A binder for this site had to cover a broad patch of aromatic and aliphatic side chains while accommodating the charged groups and exposed backbone around it. Burying such a surface is favourable, but any polar group stripped of water along the way needs a new partner. The target was an XRE family transcriptional regulator from an unclassified Bdellovibrio, possibly just one domain of it. All structures and outcomes here were computed predictions, untested by experiment.

Target sequence: MSSEITTYSDYRDFLQFKYKAAKEKKASFSLQHCANHLKVSKTFVKLVFDKKRNFTFPTLPLVWTLFKLTPTEQMQLTFLFCYTNAENEILRSHFRAVLSELETGKITPPLYATETEVND

Starting minibinder, 83 residues: MDELVEIILEIIKEYGFDPKVVRLILEFYAKRYGLTLEEVKEIIERIAEKIDKKLWEKYKEEFEEFLEEYEEEEKKKKKKKKK

Computed backbone of the complex, before any changes:
């Protein structure tokens, strides 16, 4: 439901949402906590959240564990990162299509027979 | 197949290489397109040919683990489909 945080055009807006949600659950969740986990300075984390800097691919797996992202959320974040930073319009369009598929859950196997057969 | 390799290589060119991130991206495409284990191995080999050999040797274990997991899932699918 609200897990369809799906209209973001910038991965840093998604991260801000996750940060606010985590801080509401536990007040000790702070920018310094994020910095320690991500192995960057607190100032760098703030600059990324303010959309003045970018994380890099090696930081993304640490972001996944920082916010305890599900596999679907990990894919959403990763492709949103790629979409946010894409300068190639062909790739940018591709990443938008991937994000749409992830948001709708329409990545289905080619065998729709499983949807019509209940024999397990 | 050639298009998928090109997409992954372009992602690596644009954003850099991280074994866990590239593995996640490859897993998404492999499952989306229903790739066989052989096709996944071919994609990994073509990626390995195009990146720095020292970089590949350092991180190839991540993809070896992915291949083992993918093989197990493919075996499960074959059992279900043949039933």
């Amino acid at each position: 439901m609200s897990s369809e945080i799906t209209t973001y055009s910038d991965y840093r807006d998604f991260l801000q949402f996750k940060y606010k949600a985590a801080k509401e659950k536990k007040a000790s969740f702070s920018l310094q906590h994020c910095a320690n986990h991500l192995k960057v300075s607190k100032t760098f984390v703030k600059l990324v959240f303010d959309k003045k800097r970018n994380f890099t691919f090696p930081t993304l797996p640490l972001v996944w564990t920082l916010f305890k992202l599900t596999p679907t959320e990990q894919m959403q974040l990763t492709f949103l990162f790629c979409y946010t930073n894409a300068e190639n319009e062909i790739l940018r369009s591709h990443f938008r299509a991937v994000l749409s598929e992830l948001e709708t859950g329409k990545i289905t196997p080619p065998l729709y027979a499983t949807e019509t057969e209940v024999n397990d | 197949m050639d298009e998928l390799v090109e997409i992954i290589l372009e992602i690596i060119k644009e954003y850099g290489f991280d074994p866990k991130v590239v593995r996640l991206i490859l897993e998404f495409y492999a499952k989306r397109y229903g790739l066989t284990l052989e096709e996944v191995k071919e994609i990994i080999e073509r990626i390995a040919e195009k990146i720095d050999k020292k970089l590949w040797e350092k991180y190839k274990e991540e993809f070896e683990e992915f291949l083992e997991e993918y093989e197990e899932e493919e075996k499960k699918k074959k059992k279900k489909k043949k039933k």

In the starting model, binder helix 1 laid Ile11 and Tyr15 against target Phe57 and Phe95. Helix 2 spread Val21, Leu24, Ile25 and Phe28 over a surface including target Trp64, Met75 and Phe79, while its Arg32 formed a salt bridge with target Glu101. Each round edited the best design so far, called the baseline.

Round 1 evaluated Y15F, F28Y, L37F and K77R. This binder was predicted to bind more strongly than the start and became the baseline. Without a hydroxyl, binder Phe15 lost hydrogen bonds to the backbone of target Cys82 and Ala86 but kept its aromatic neighbours. Binder Tyr28 retained its packing and added a hydrogen bond to target Glu101. The other two positions made no steady contact, so the aromatic edits were the likelier contributors, though neither was isolated.

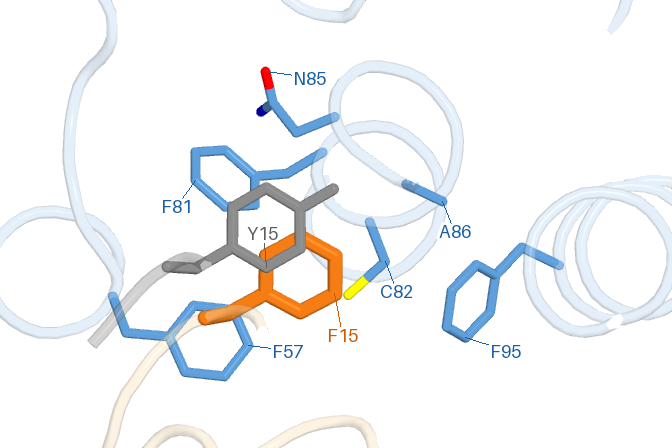
Y15F, with the old side chain gray, the new one orange, and target residues including Phe57, Phe81 and Phe95 blue. Each close-up shows one of several predicted models, with close polar atoms joined by dashes; the text counts only contacts that most of the models share.

In round 2, the R23G variant's affinity was estimated to be lower than the baseline's. Neither residue had a lasting target contact, yet binder Glu14 lost its hydrogen bond to the backbone of target Glu87, and binder Leu24 left target Thr78. Glycine is a poor helix former and may have loosened helix 2.

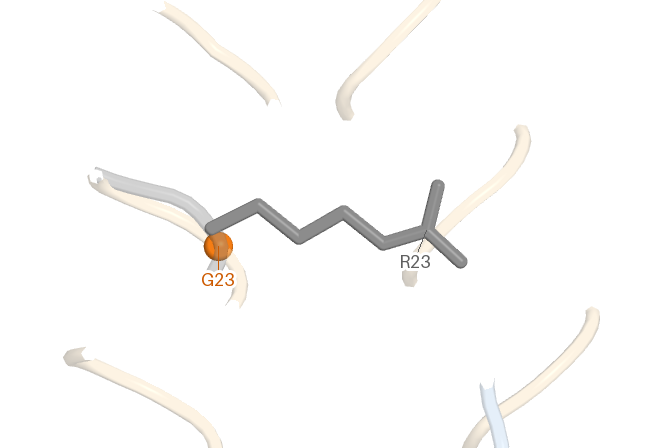
R23G, with the old binder laid onto the new pose and no target residue near enough to draw.

In round 3, E14Y, F15T, R32I and Y33F probably impaired binding severely, according to the prediction. The variant could not be placed reliably on the target. Threonine could hardly replace the ring of binder Phe15 among target Phe57, Phe81 and Phe95, and isoleucine could not form a salt bridge with target Glu101, but the four effects were inseparable.

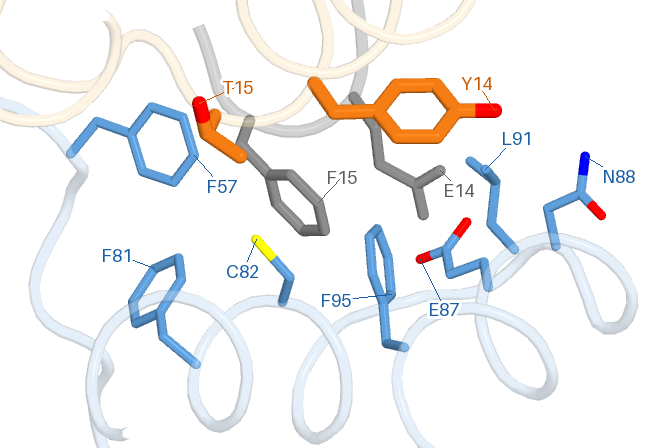
F15T and E14Y laid onto the earlier pose, near target Phe57, Phe81, Glu87 and Phe95.

Round 4 evaluated L4A, L24V, E27D and R32A. This binder was expected to bind about as strongly as the baseline, which stayed in place. Binder Val24 kept target Trp64 and Met75 but lost Gln74 and Thr78, binder Asp27 settled against target Met75, and position 4 remained outside the interface. Alanine at 32 removed the salt bridge, suggesting that it was dispensable or that another edit compensated.

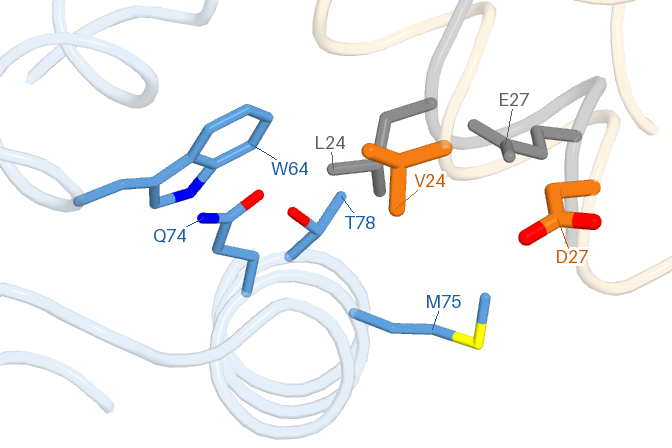
L24V and E27D beside target Trp64, Gln74, Met75 and Thr78.

In round 5, the affinity of the G16F, I25K, Y28W and Y33I variant was estimated to be far below the baseline's. No dependable binding arrangement emerged. Binder Ile25 had sat against target Phe57, Thr78 and Phe79, where burying a lysine's charge would be costly. That was one plausible cause, alongside a bulkier ring at 28 and the loss of a flexible loop glycine.

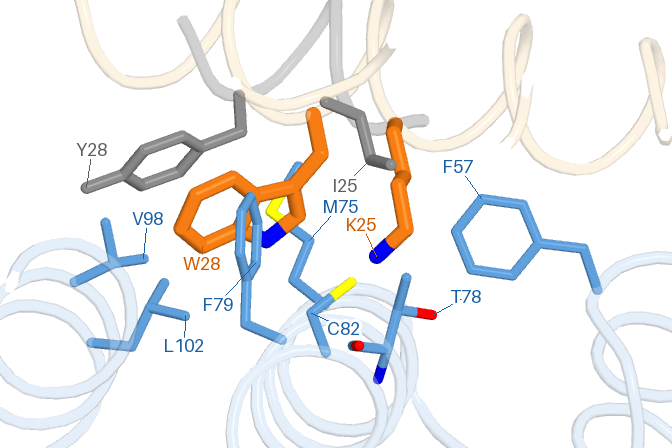
Y28W and I25K laid onto the earlier pose, near target Phe57, Met75, Thr78 and Phe79.

In round 6, E72K probably made no difference to modelled binding and was not kept. This position in binder helix 4 had no steady target partner with either charge.

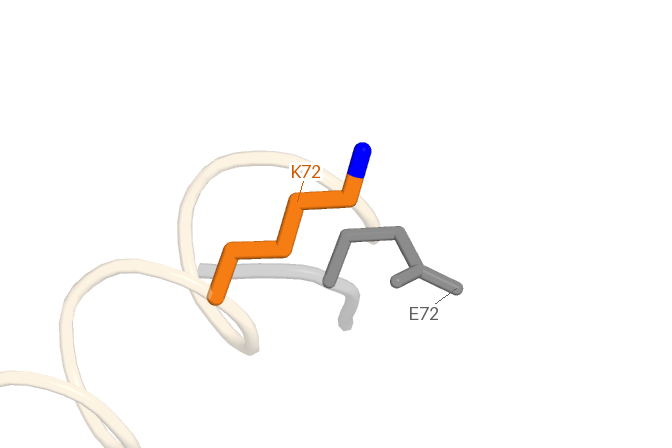
E72K, with no target residue close enough to draw.

Round 7 evaluated K50R. This binder was predicted to bind about as strongly as the baseline, which was retained. The edit preserved a positive charge in binder helix 3, and neither side chain engaged the target.

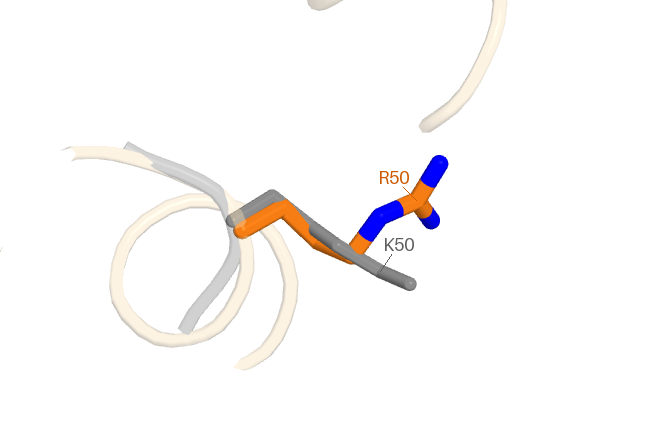
K50R, with the old binder laid onto the new pose and no target residue in range.

In round 8, the I7L, F17A and K50R variant's estimated affinity was far lower than the baseline's. Binder position 7 still met target His94, and loop position 17 went from grazing target Pro58 to resting on Phe57. Binder Tyr28 lost target Leu102. These modest changes hardly explained the drop. Since K50R alone had been neutral, suspicion fell on the other two edits, which may have disturbed the binder's own packing.

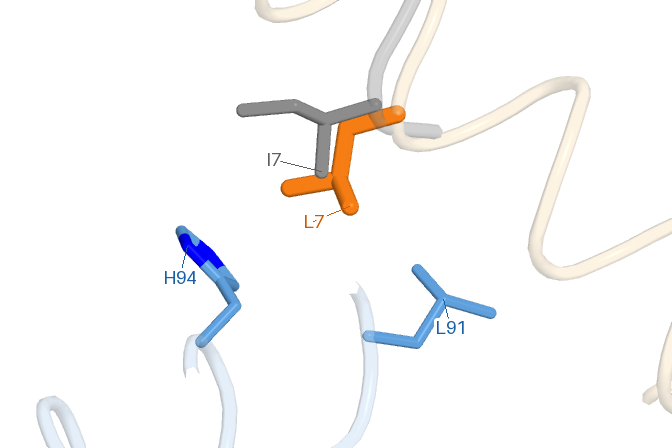
I7L near target Leu91 and His94, with the old binder laid onto the new pose.

In round 9, R23G, E27D and E73A probably weakened binding, as modelled. Binder Asp27 reached target Pro110 and hydrogen-bonded to the backbone of Leu111 and Tyr112, while binder Ala73 met target Leu111. However, both contacts lost with R23G alone disappeared again, and binder Phe15 left target Phe95. The glycine's cost may have outweighed the new contacts.

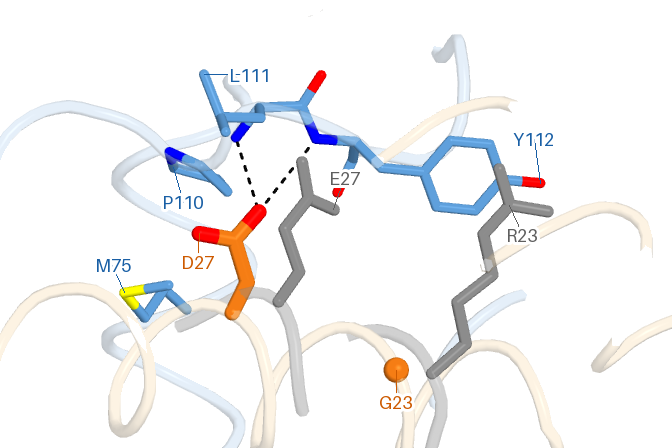
E27D and R23G, with target Met75, Pro110, Leu111 and Tyr112.

Round 10 evaluated F15M, L24I and Y33L. This binder's computed affinity roughly matched the baseline's, and the edits were dropped. Binder Met15 kept target Phe57, Phe81, Cys82 and Asn85 but lost Ala86 and Phe95. Binder Ile24 gave up only target Thr78, and position 33 stayed out of contact. A long, flexible hydrophobic side chain apparently could stand in for the ring at 15.

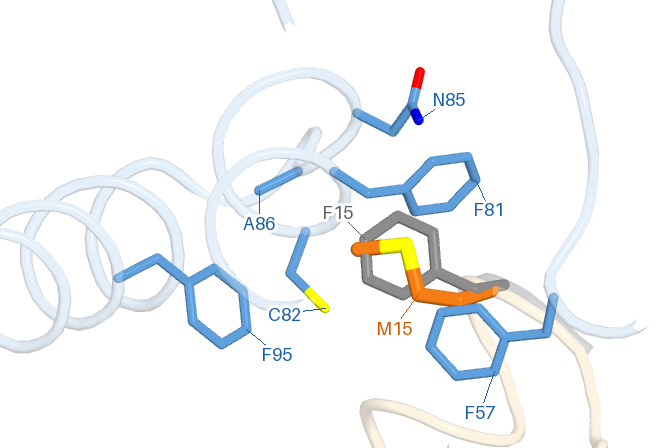
F15M among target residues including Phe57, Phe81, Cys82 and Phe95.

In round 11, the E27L, E72K and E73A variant's affinity was estimated to be higher than the baseline's, and all three edits were carried forward. Where binder Glu27 had only brushed target Met75, leucine packed against Met75, Pro109 and Leu111. Binder Ala73 met target Tyr112, and binder Lys31 gained hydrogen bonds to the backbone of target Thr108 and Pro110. Replacing two carboxylates with nonpolar groups plausibly suited this largely hydrophobic loop near the target's C-terminus. E72K alone had been neutral, pointing to 27 and 73 without separating them.

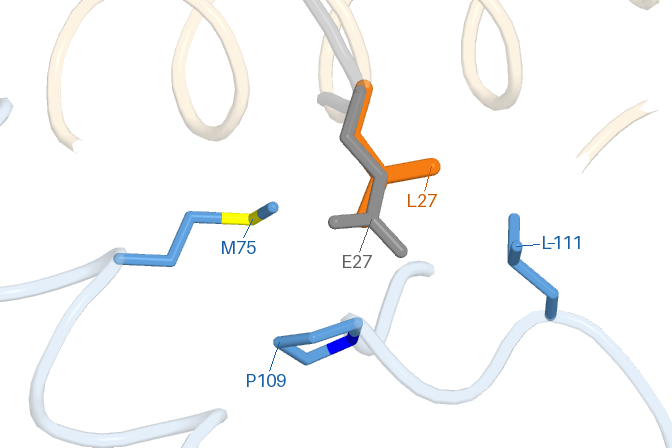
E27L near target Met75, Pro109 and Leu111, with the old binder laid onto the new pose.

In round 12, E14D, Y28W and A73E probably impaired predicted binding. The binder shifted, and its shorter Asp14 lost the hydrogen bond to the backbone of target Glu87. Binder Trp28 kept most of the tyrosine's packing but not its hydrogen bond to target Glu101, and binder Glu73 no longer touched target Tyr112. Any of these losses could have contributed.

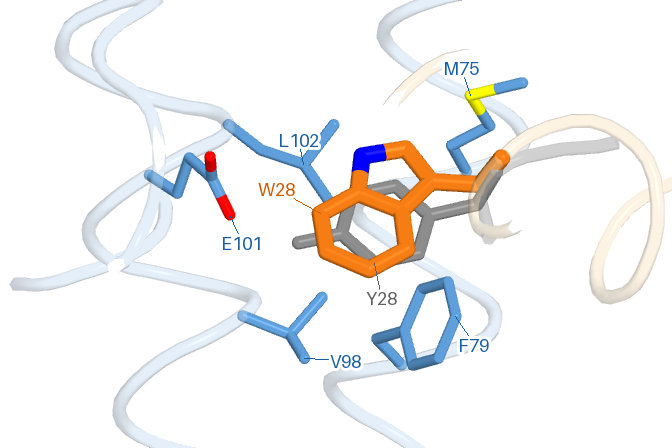
Y28W near target Met75, Phe79 and Glu101, with the old binder laid onto the new pose.

Round 13 evaluated D18L. This binder was predicted to bind far more weakly than the baseline. Leucine touched the same target residues as aspartate, Phe57, Pro58 and Pro61, but binder Phe15, Val21 and Ile25 lost target Phe95, Leu60 and Phe57, respectively. An aspartate just before a helix often caps it by accepting backbone hydrogen bonds, so binder Asp18 may have steadied the start of helix 2 as leucine could not.

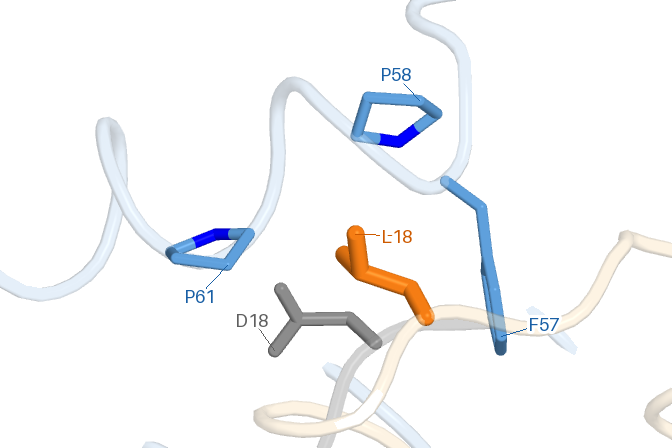
D18L beside target Phe57, Pro58 and Pro61.

In round 14, affinity for the V21I, L27F, E69I and A73L variant was estimated to be below the baseline's. Binder Ile21 added target Thr78, but binder Phe27 traded target Met75 and Leu111 for Pro110. Binder position 73 moved from target Tyr112 to Pro110, and position 69 lost its faint contact. Both hydrogen bonds from binder Lys31 vanished, suggesting that the extra bulk displaced the target's loop.

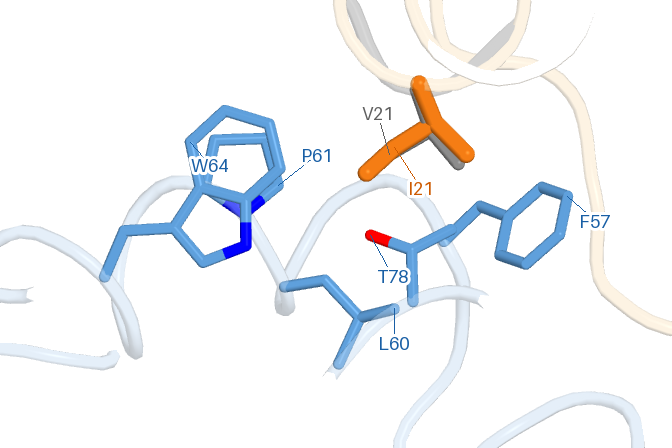
V21I with target Phe57, Leu60, Pro61, Trp64 and Thr78.

In round 15, I11L probably improved binding, by prediction, and joined the baseline. Binder Leu11 kept target Phe57 and Phe95 and added Cys82. Nearby, binder Phe15 gave up target Cys82 and Phe95 but formed a backbone-to-backbone hydrogen bond with target Phe57. Leucine matches isoleucine in size but branches farther from the backbone, so shape seemed to be what mattered.

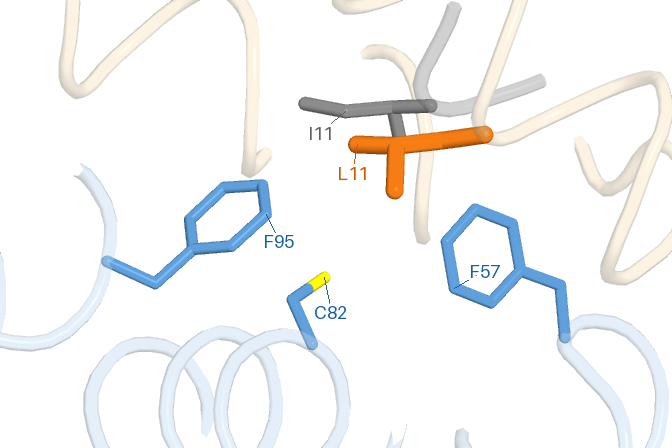
I11L beside target Phe57, Cys82 and Phe95.

Round 16 evaluated F17M, G34Q and Y70N. This binder was expected to bind far more weakly than the baseline. The pose moved, and binder Met17 lay against target Phe57, which lost both its packing with binder Leu11 and its hydrogen bond with binder Phe15. Position 70 lost a light touch on target Leu111, while 34 remained out of contact. As in round 8, replacing binder Phe17 accompanied a large drop, hinting at a structural role without proving one.

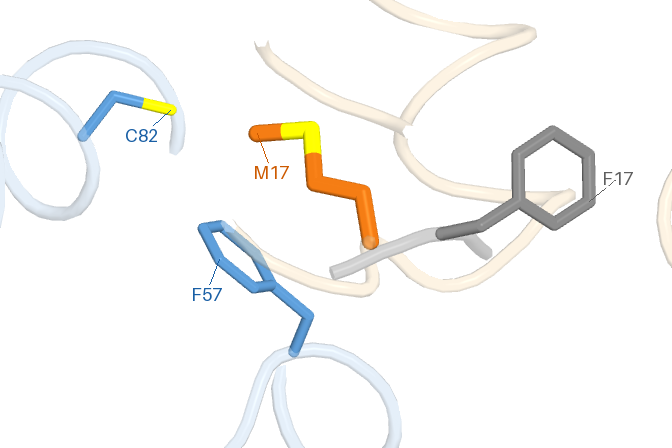
F17M near target Phe57 and Cys82, with the old binder laid onto the new pose.

In round 17, the L24V, Y28M, K72F and K80Q variant's affinity was estimated to be much lower than the baseline's. Binder Val24 exchanged target Gln74 and Pro109 for Thr78, and binder Met28 lost target Val98. Binder Leu27 and Lys31 also shed contacts with the target's loop, while positions 72 and 80 had no steady partners. L24V had been tolerated in round 4, making the lost ring a suspect, although position 24 might have mattered more once the loop was engaged.

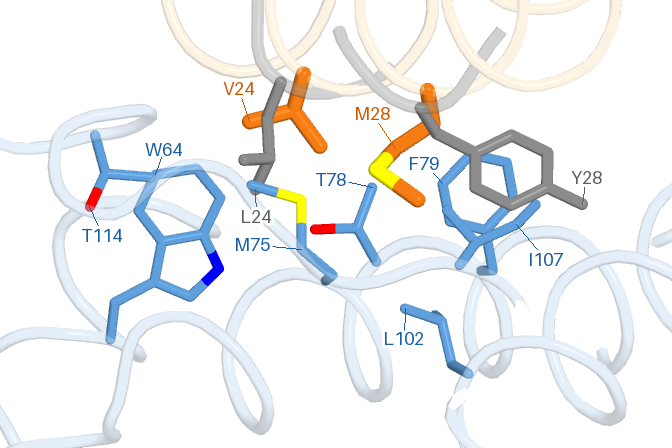
Y28M and L24V with target residues including Trp64, Met75, Phe79 and Ile107.

In round 18, I7L, F15L, Y29I and E69V probably impaired modelled binding greatly. With no trustworthy pose, only the old contacts offered clues. Binder Phe15 had rested on target Phe57 and Phe81, and binder Tyr29 had touched target Phe79 and hydrogen-bonded to His94. Losing both rings may have been too much, though I7L had also featured in the large drop of round 8.

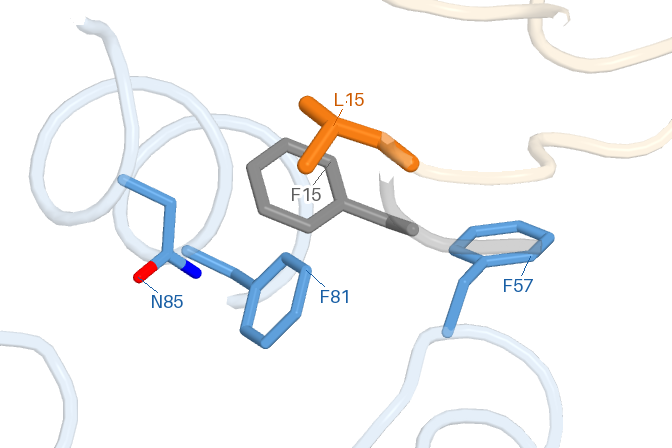
F15L with target Phe57, Phe81 and Asn85.

The best design came from round 15 and was predicted to bind far better than the start. It carried I11L, Y15F, E27L, F28Y, L37F, E72K, E73A and K77R.

Final sequence: MDELVEIILELIKEFGFDPKVVRLILLYYAKRYGLTFEEVKEIIERIAEKIDKKLWEKYKEEFEEFLEEYEKAEKKRKKKKKK

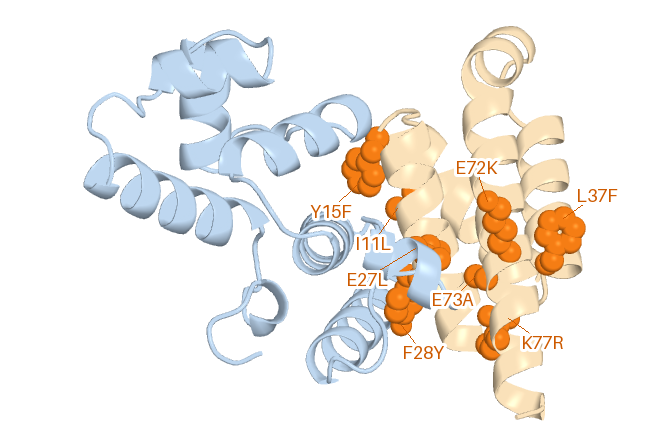
The final complex, with the target pale blue, the binder pale orange and side chains differing from the start as orange spheres.

The predictions favoured a continuous hydrophobic face of well-fitted side chains. Around target Phe57, that meant leucine at binder position 11 and phenylalanine, or perhaps methionine, at 15. Across target Trp64, Met75 and Phe79, it meant aliphatic residues at binder positions 21, 24 and 25, with tyrosines at 28 and 29. The target's C-terminal loop was best met by binder Leu27 and Ala73, with binder Lys31 bonding to its backbone. The salt bridge from binder Arg32 persisted but seemed less essential.

The predictions disfavoured glycine at binder position 23 and leucine in place of binder Asp18. Less certainly, because those edits came in groups, they disfavoured a charge at 25, a small polar residue at 15, extra bulk at 27, 28 and 73, and replacement of binder Ile7 or Phe17. Residues that appeared to hold the binder in shape were worth preserving even when they scarcely touched the target.